The target is triosephosphate isomerase from the Patescibacteria group.

Target sequence: MYNLKMAKKIIIANWKMNPETGEKAKELFSLSRKAALKLKNTKVVICPPNIYFQSLGGLASKSGRISMGAQDVSIFSGSGPQTGEISAEMLKKIGVEYVILGHSSRRELGESGSDINKKIKNSLATGLKPILCVGEKERCDNGEFMKVVEAQLKESLDGLKSEKSLKNLIIAYEPVWAISKKGSFKADNPDSVFGMSIFIRKTLAAILGEDAVKKIPIIYGGSVASQTVKDFLERGGVNGLLVGGKSLVAKEFEEILKIADSSK

Starting nanobody (both chains numbered sequentially): QLQLVESGGGLVQAGGSMRLSCAASGSIIGEVMGWHRQAPGKQRELVAAIRNEGTFIDDSVKGRFTISRDNTKNTVYLQMNSLKVEDTAVYYCARLSFEGLPLDFYWGQGTQVTVSS

All structures and binding effects described here are computed, not measured.

## Mutant 1

In the binder's CDR3 loop, the mutations are phenylalanine 98 to proline and leucine 103 to isoleucine. Phe98 rests against target Arg201 and Gly237, while Leu103 contacts target Arg201 and Lys214 and shares a backbone hydrogen bond with the latter.

The mutant is predicted to be far less able to bind than the starting design, which remains the reference. No reliable binding arrangement emerges. Proline may distort the loop, although the two effects are not separated.

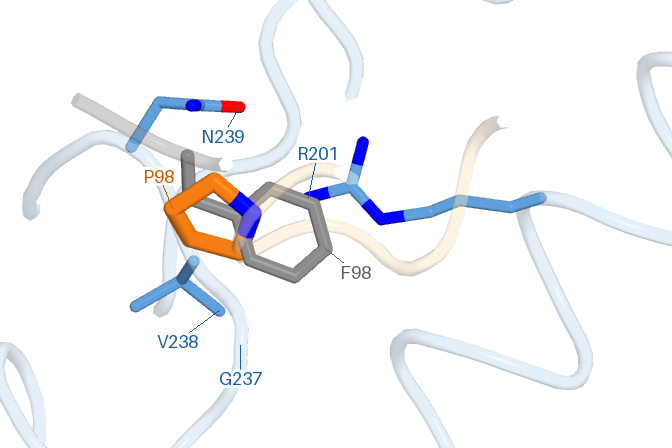
Phenylalanine 98 to proline, overlaid on the reference pose near target Arg201 and Gly237, with the old side chain gray, the new orange and target residues blue. These views use one predicted model apiece and draw its polar contacts as dashes; some don't hold up in repeat predictions, and the text doesn't count them.

## Mutant 2

Three CDR3 positions change: glycine 100 to aspartate, leucine 101 to tyrosine and aspartate 104 to glutamate. Only Leu101 has consistent target partners, Lys215 and Pro217.

The mutant binds far worse in the prediction and is dropped. It cannot be placed on the target with confidence, so contacts do not identify the cause.

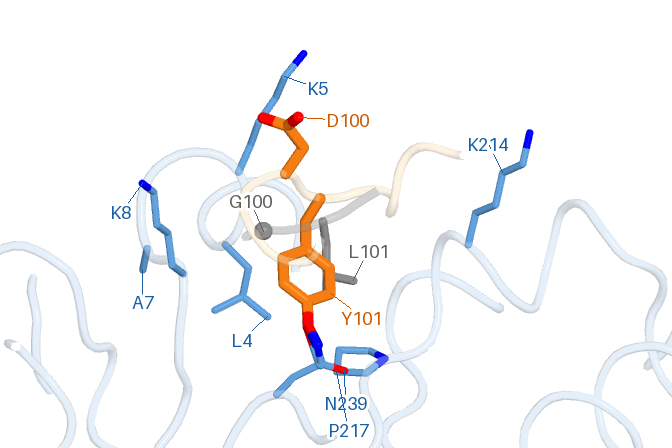
Leucine 101 to tyrosine and glycine 100 to aspartate, with target Lys8, Lys214 and Pro217.

## Mutant 3

Glutamate 53 to arginine, in CDR2, accompanies leucine 103 to isoleucine. Glu53 lies near the similarly charged target Asp191, and Leu103 meets target Arg201 and Lys214.

Carrying both mutations, the binder is expected to attach more firmly, and it becomes the reference. Arg53 only grazes Asp191, while Ile103 preserves leucine's contacts and backbone hydrogen bond. Relief of charge repulsion is a plausible reason, though neither mutation is tested alone.

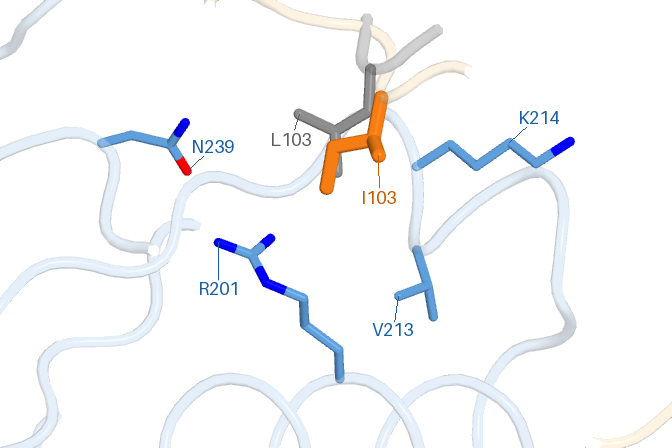
Leucine 103 to isoleucine, with target Arg201 and Lys214.

## Mutant 4

Each binding loop receives one mutation: valine 32 to glutamate, asparagine 52 to threonine and phenylalanine 105 to methionine. Val32 sits against target Phe194, Asn52 brushes target Arg235, and Phe105 leans on target Lys214.

Against the reference, the mutant likely loses by a wide margin in predicted binding and is discarded. Its placement is unresolved. Burying a charge beside nonpolar Phe194 could be costly, but the other mutations may contribute.

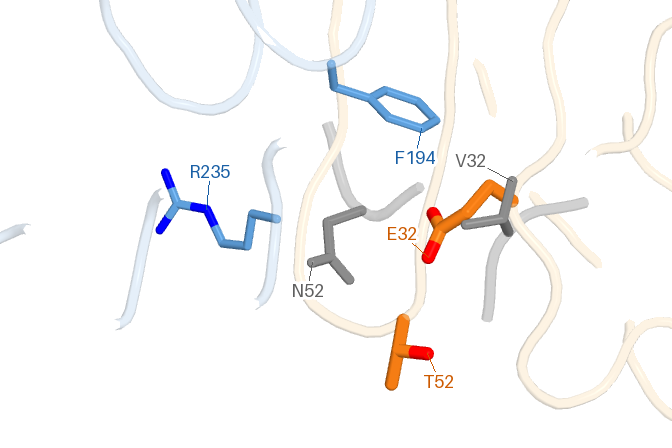
Valine 32 to glutamate and asparagine 52 to threonine, with target Phe194 and Arg235.

## Mutant 5

The single mutation is phenylalanine 98 to leucine. In the reference, this CDR3 ring contacts target Ile198, Arg201 and Gly237.

Computed binding improves, and the mutant becomes the reference. Leu98 keeps the Arg201 contact and adds a backbone hydrogen bond to target Asn239, although binder Ile103 no longer reaches Arg201. A smaller hydrophobic residue, free of proline's backbone restrictions, may let the loop settle more favorably.

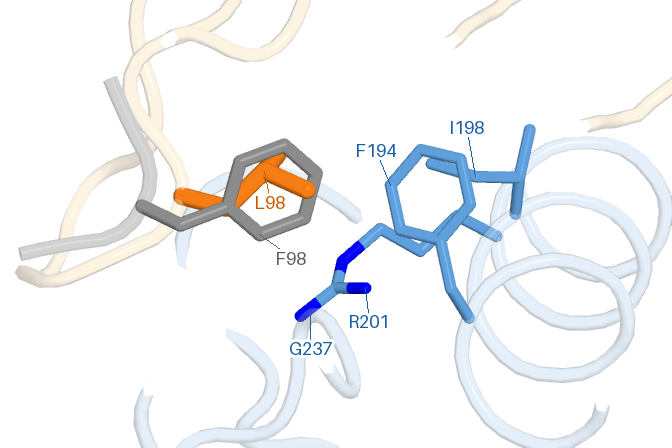
Phenylalanine 98 to leucine, with target Ile198, Arg201 and Gly237.

## Mutant 6

Glycine 100 to aspartate is paired with proline 102 to glutamate in CDR3. Gly100 lightly touches target Asn239, and Pro102 rests on target Lys214.

The predicted verdict is a severely impaired binder, so the reference stands. Asp100 contacts target Lys5 and makes a backbone hydrogen bond to Asn239, while binder Leu98 loses its own. Glu102 only skims target Lys214 and Lys215. Removing proline may rearrange the loop in ways the new contacts cannot offset.

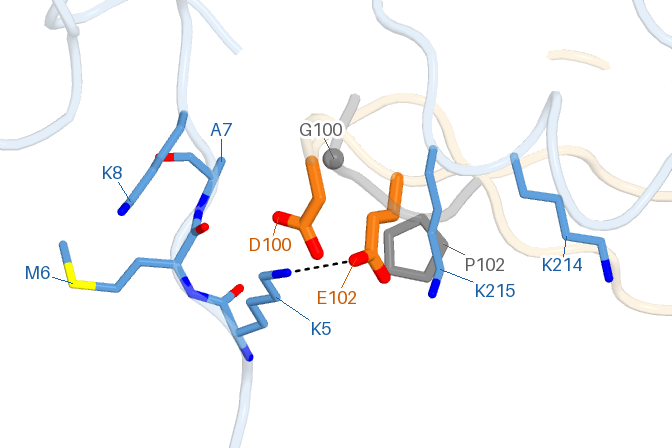
Glycine 100 to aspartate and proline 102 to glutamate, with target Lys5, Lys214 and Lys215.

## Mutant 7

This mutant combines arginine 51 to leucine in CDR2 with isoleucine 103 to leucine. Arg51 lies against target Phe194 and Arg235 and hydrogen-bonds to the backbone of target Glu234. Ile103 engages target Lys214.

The mutant is predicted to be about as able to bind as the reference, which is retained. Both leucines keep the packing, but the Glu234 bond disappears, as do the links from binder Glu45 and Leu46 to target Lys202. Packing may therefore matter more than charge at position 51.

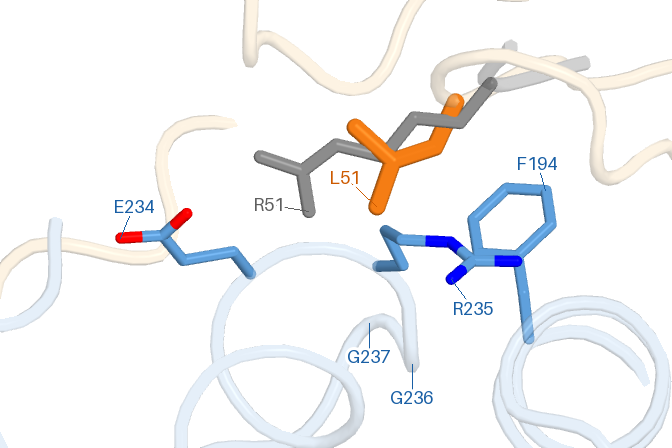
Arginine 51 to leucine, with target Phe194, Glu234 and Arg235.

## Mutant 8

Aspartate 58 to tryptophan replaces a CDR2 residue that sits against target Lys202 and forms a salt bridge with it.

As modelled, the mutant binds far worse and is rejected. No dependable complex is obtained. Loss of the charge pair, crowding by the large ring, or both could be responsible.

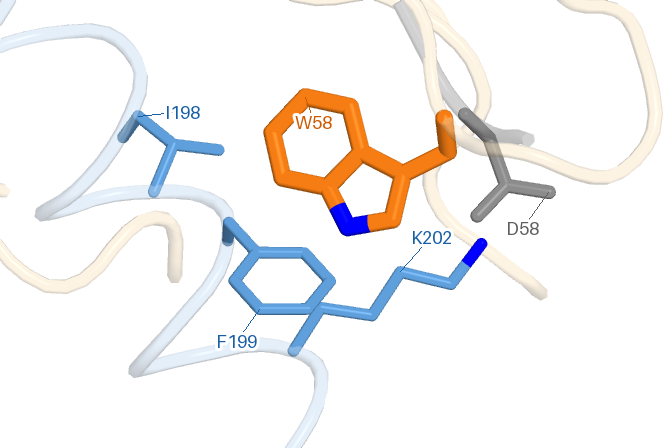
Aspartate 58 to tryptophan, overlaid on the reference pose near target Ile198, Phe199 and Lys202.

## Mutant 9

The CDR3 mutations are glycine 100 to tyrosine, leucine 101 to glutamine and aspartate 104 to methionine. Gly100 grazes target Asn239, Leu101 contacts target Lys215 and Pro217, and Asp104 has no stable partner.

With these mutations, the binder is expected to attach less firmly, and none is kept. The new residues engage the target's N-terminal stretch, Leu4 to Ala7, while binder Leu98 loses its Asn239 bond. These contacts appear to be a poor exchange for the original ones.

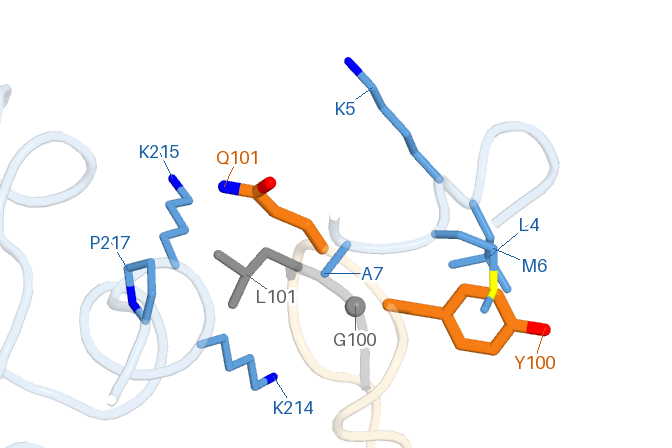
Leucine 101 to glutamine and glycine 100 to tyrosine, with target Leu4 to Ala7, Lys215 and Pro217.

## Mutant 10

CDR3 receives leucine 96 to methionine, glycine 100 to aspartate and phenylalanine 105 to tyrosine. Leu96 has no lasting target contact, Gly100 brushes target Asn239, and Phe105 lies on target Lys214.

Against the reference, the mutant likely wins on predicted binding and takes its place. Asp100 forms a salt bridge with target Lys8, Met96 just reaches target Ile198, and Tyr105 stays on Lys214. Binder Leu98 gains contact with target Gly237, while binder Leu101 leaves target Lys215. The salt bridge may help, but it is not isolated, and Asp100 also occurs in the much poorer mutants 2 and 6.

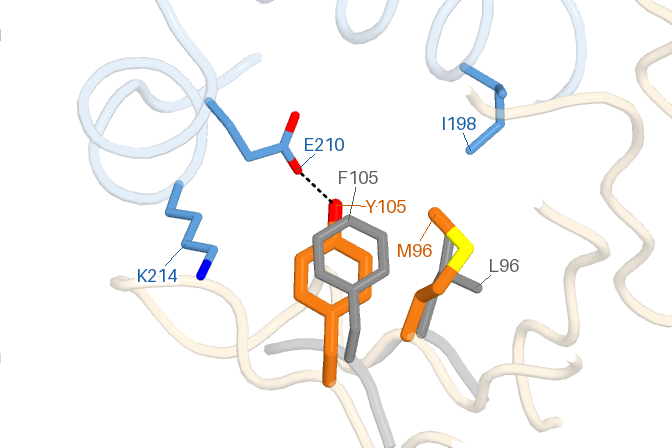
Phenylalanine 105 to tyrosine and leucine 96 to methionine, with target Ile198, Glu210 and Lys214.

## Mutant 11

Proline 102 to tyrosine is tested alone, at a CDR3 position that contacts target Lys214.

Computed binding deteriorates sharply, and proline is retained. Tyr102 lies against target Lys215 instead, and binder Ile103 regains target Arg201. Proline's rigid ring probably shapes the loop and fits Lys214 in a way tyrosine cannot.

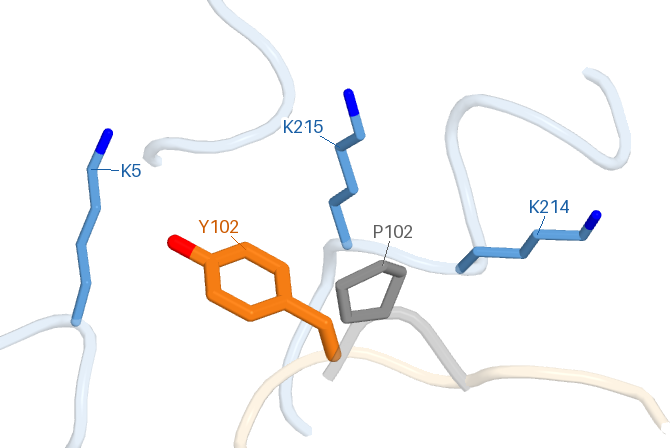
Proline 102 to tyrosine, with target Lys214 and Lys215.

## Mutant 12

Three adjacent CDR3 residues change: glutamate 99 to isoleucine, aspartate 100 to glutamate and leucine 101 to histidine. Glu99 skims target Lys8, Asn239 and Lys264, Asp100 pairs with Lys8, and Leu101 contacts target Ile216, Pro217 and Asn239.

The prediction is a greatly impaired binder, and the reference is unchanged. Yet the salt bridge survives, Ile99 and His101 hydrogen-bond to Asn239, and His101 also bonds to the backbone of target Lys214. Binder Ala49 and Leu98 lose target Phe194 and Gly237, respectively, but the contacts do not clearly explain so large a decline.

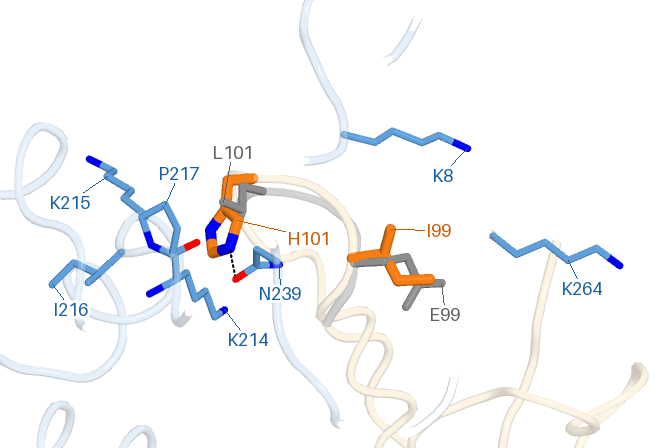
Leucine 101 to histidine and glutamate 99 to isoleucine, with target Lys214, Pro217 and Asn239.

## Mutant 13

Glutamate 31 to arginine in CDR1 joins proline 102 to arginine. Glu31 has no consistent target partner, whereas Pro102 sits on target Lys214.

These mutations are predicted to leave the binder much less able to bind, and both are dropped. Arg31 finds no steady partner either, and Arg102 only grazes Lys214. The loss of proline is the likelier cause, perhaps compounded by positive charge near the target's lysines.

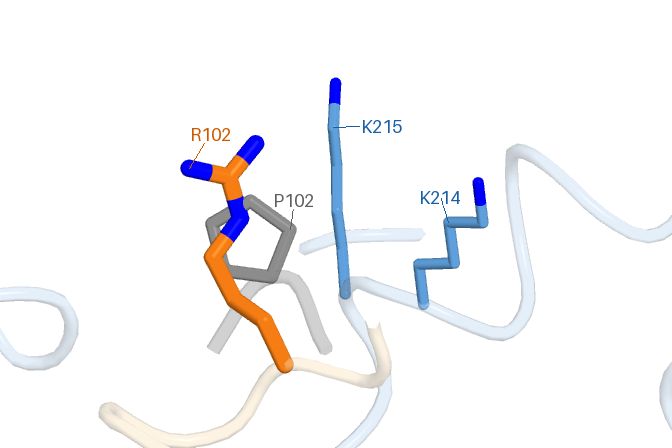
Proline 102 to arginine, with target Lys214 and Lys215.

## Mutant 14

Phenylalanine 56 to proline replaces a CDR2 ring that covers Ile198, Phe199 and Lys202 on a target helix.

The mutant is computed to bind far worse and is set aside. Pro56 makes no stable contact, although binder Thr55 now meets target Phe194 and Gly195. Lost hydrophobic packing probably explains the decline, possibly together with backbone strain.

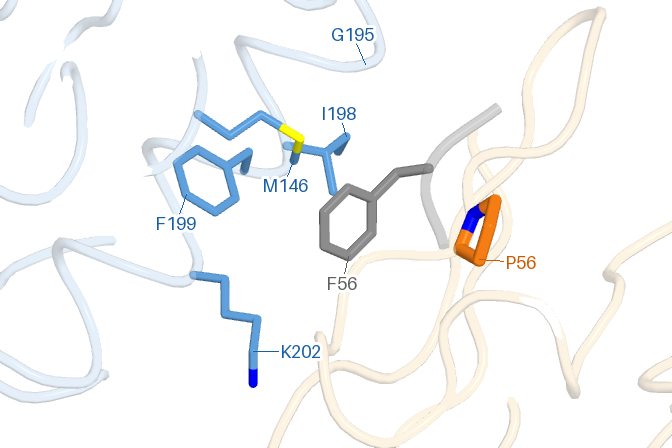
Phenylalanine 56 to proline, with target Ile198, Phe199 and Lys202.

## Mutant 15

Proline 102 to serine and isoleucine 103 to leucine alter two CDR3 residues that contact target Lys214.

Carrying this pair, the binder is expected to attach much less firmly, and the reference stays. Leu103 keeps its packing and backbone bond, but Ser102 only brushes target Lys214 and Asn239, and binder Leu98 loses target Arg201 and its Asn239 bond. Since Leu103 is tolerated in mutant 7, proline removal is again the likely cause.

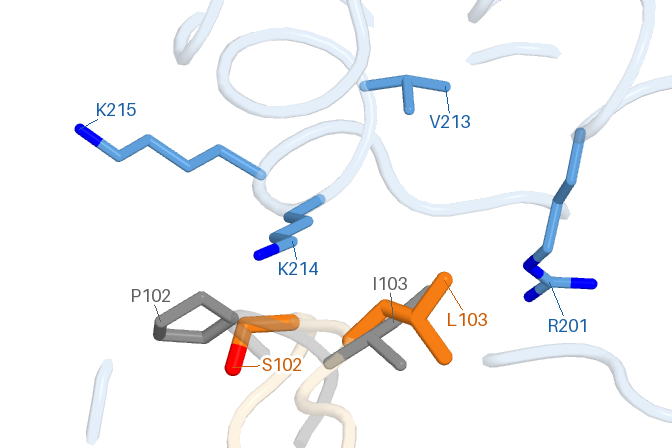
Isoleucine 103 to leucine and proline 102 to serine, with target Arg201 and Lys214.

## Mutant 16

The mutations are phenylalanine 56 to serine in CDR2 and tyrosine 105 to phenylalanine in CDR3. Phe56 spans target Ile198, Phe199 and Lys202, and Tyr105 contacts target Lys214.

Against the reference, the mutant likely loses heavily on modelled binding and is not adopted. Phe105 holds the Lys214 contact, but Ser56 reaches only target Gly195 and Ile198. Small, polar serine seems unable to replace the ring's broad nonpolar surface.

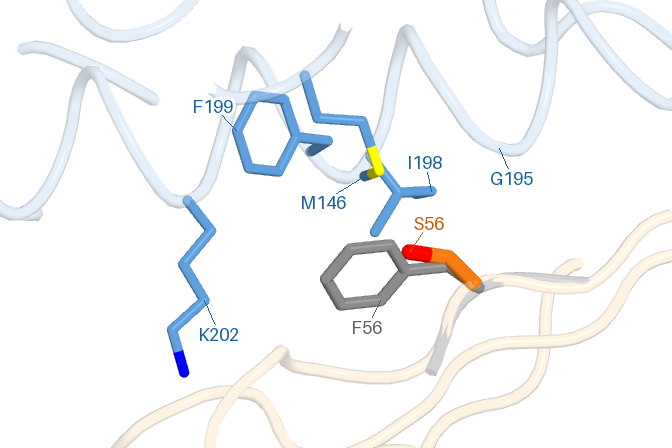
Phenylalanine 56 to serine, with target Gly195, Ile198, Phe199 and Lys202.

## Mutant 17

Isoleucine 50 to histidine and arginine 51 to phenylalanine, in CDR2, accompany aspartate 100 to proline. Ile50 grazes target Phe194, Arg51 engages target Phe194, Glu234 and Arg235, and Asp100 pairs with target Lys8.

Predicted binding deteriorates, and the reference is kept. His50 remains marginal, Phe51 packs without the Glu234 hydrogen bond, and Pro100 trades the salt bridge for contact with target Ala7. Binder Tyr105 also leaves target Lys214. These losses may outweigh a new salt bridge between binder Glu99 and target Lys9.

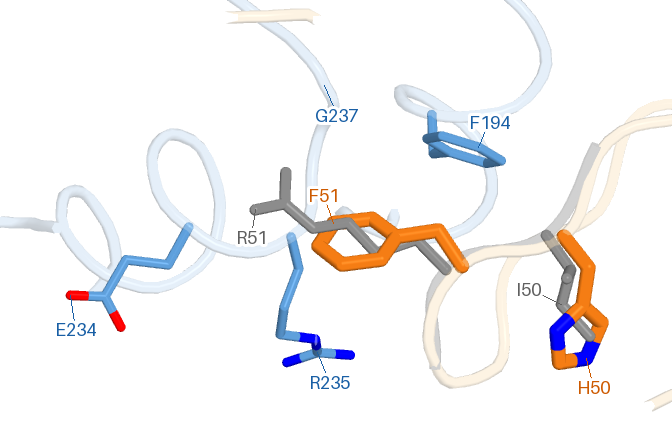
Arginine 51 to phenylalanine and isoleucine 50 to histidine, with target Phe194, Glu234 and Arg235.

## Resulting design and target preferences

Mutant 10 is the best design, with far better predicted binding than the start. It carries glutamate 53 to arginine, leucine 96 to methionine, phenylalanine 98 to leucine, glycine 100 to aspartate, leucine 103 to isoleucine and phenylalanine 105 to tyrosine.

Final sequence: QLQLVESGGGLVQAGGSMRLSCAASGSIIGEVMGWHRQAPGKQRELVAAIRNRGTFIDDSVKGRFTISRDNTKNTVYLQMNSLKVEDTAVYYCARMSLEDLPIDYYWGQGTQVTVSS

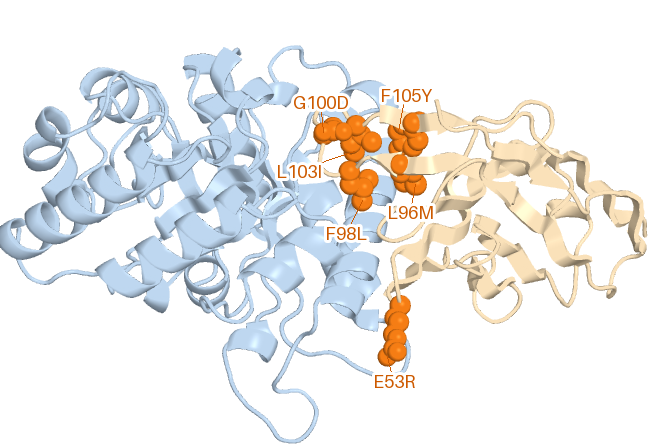
The final complex, with the target pale blue, the binder pale orange and side chains that differ from the start as orange spheres.

Along the target helix from Phe194 to Lys202, the predictions favor nonpolar packing by binder Val32, Ala49 and especially aromatic Phe56, with acidic Asp58 and Glu45 facing target Lys202. Binder position 51 appears to accept arginine or leucine.

In CDR3, they favor leucine at 98, the only gain traced to a single mutation, and proline at 102, where every mutant with a replacement fares far worse. The favored loop also has leucine at 101, isoleucine or leucine at 103 with a backbone bond to target Lys214, and an aromatic ring at 105. Aspartate at 100 appears useful when it can reach target Lys8. These latter preferences rest on combined mutations.

The predictions argue against replacing binder Phe56 or Pro102 and against tryptophan at 58. More tentatively, they disfavor acidic residues beside target Asp191 or Phe194, and loop changes that trade established contacts for new ones at the target's N-terminus.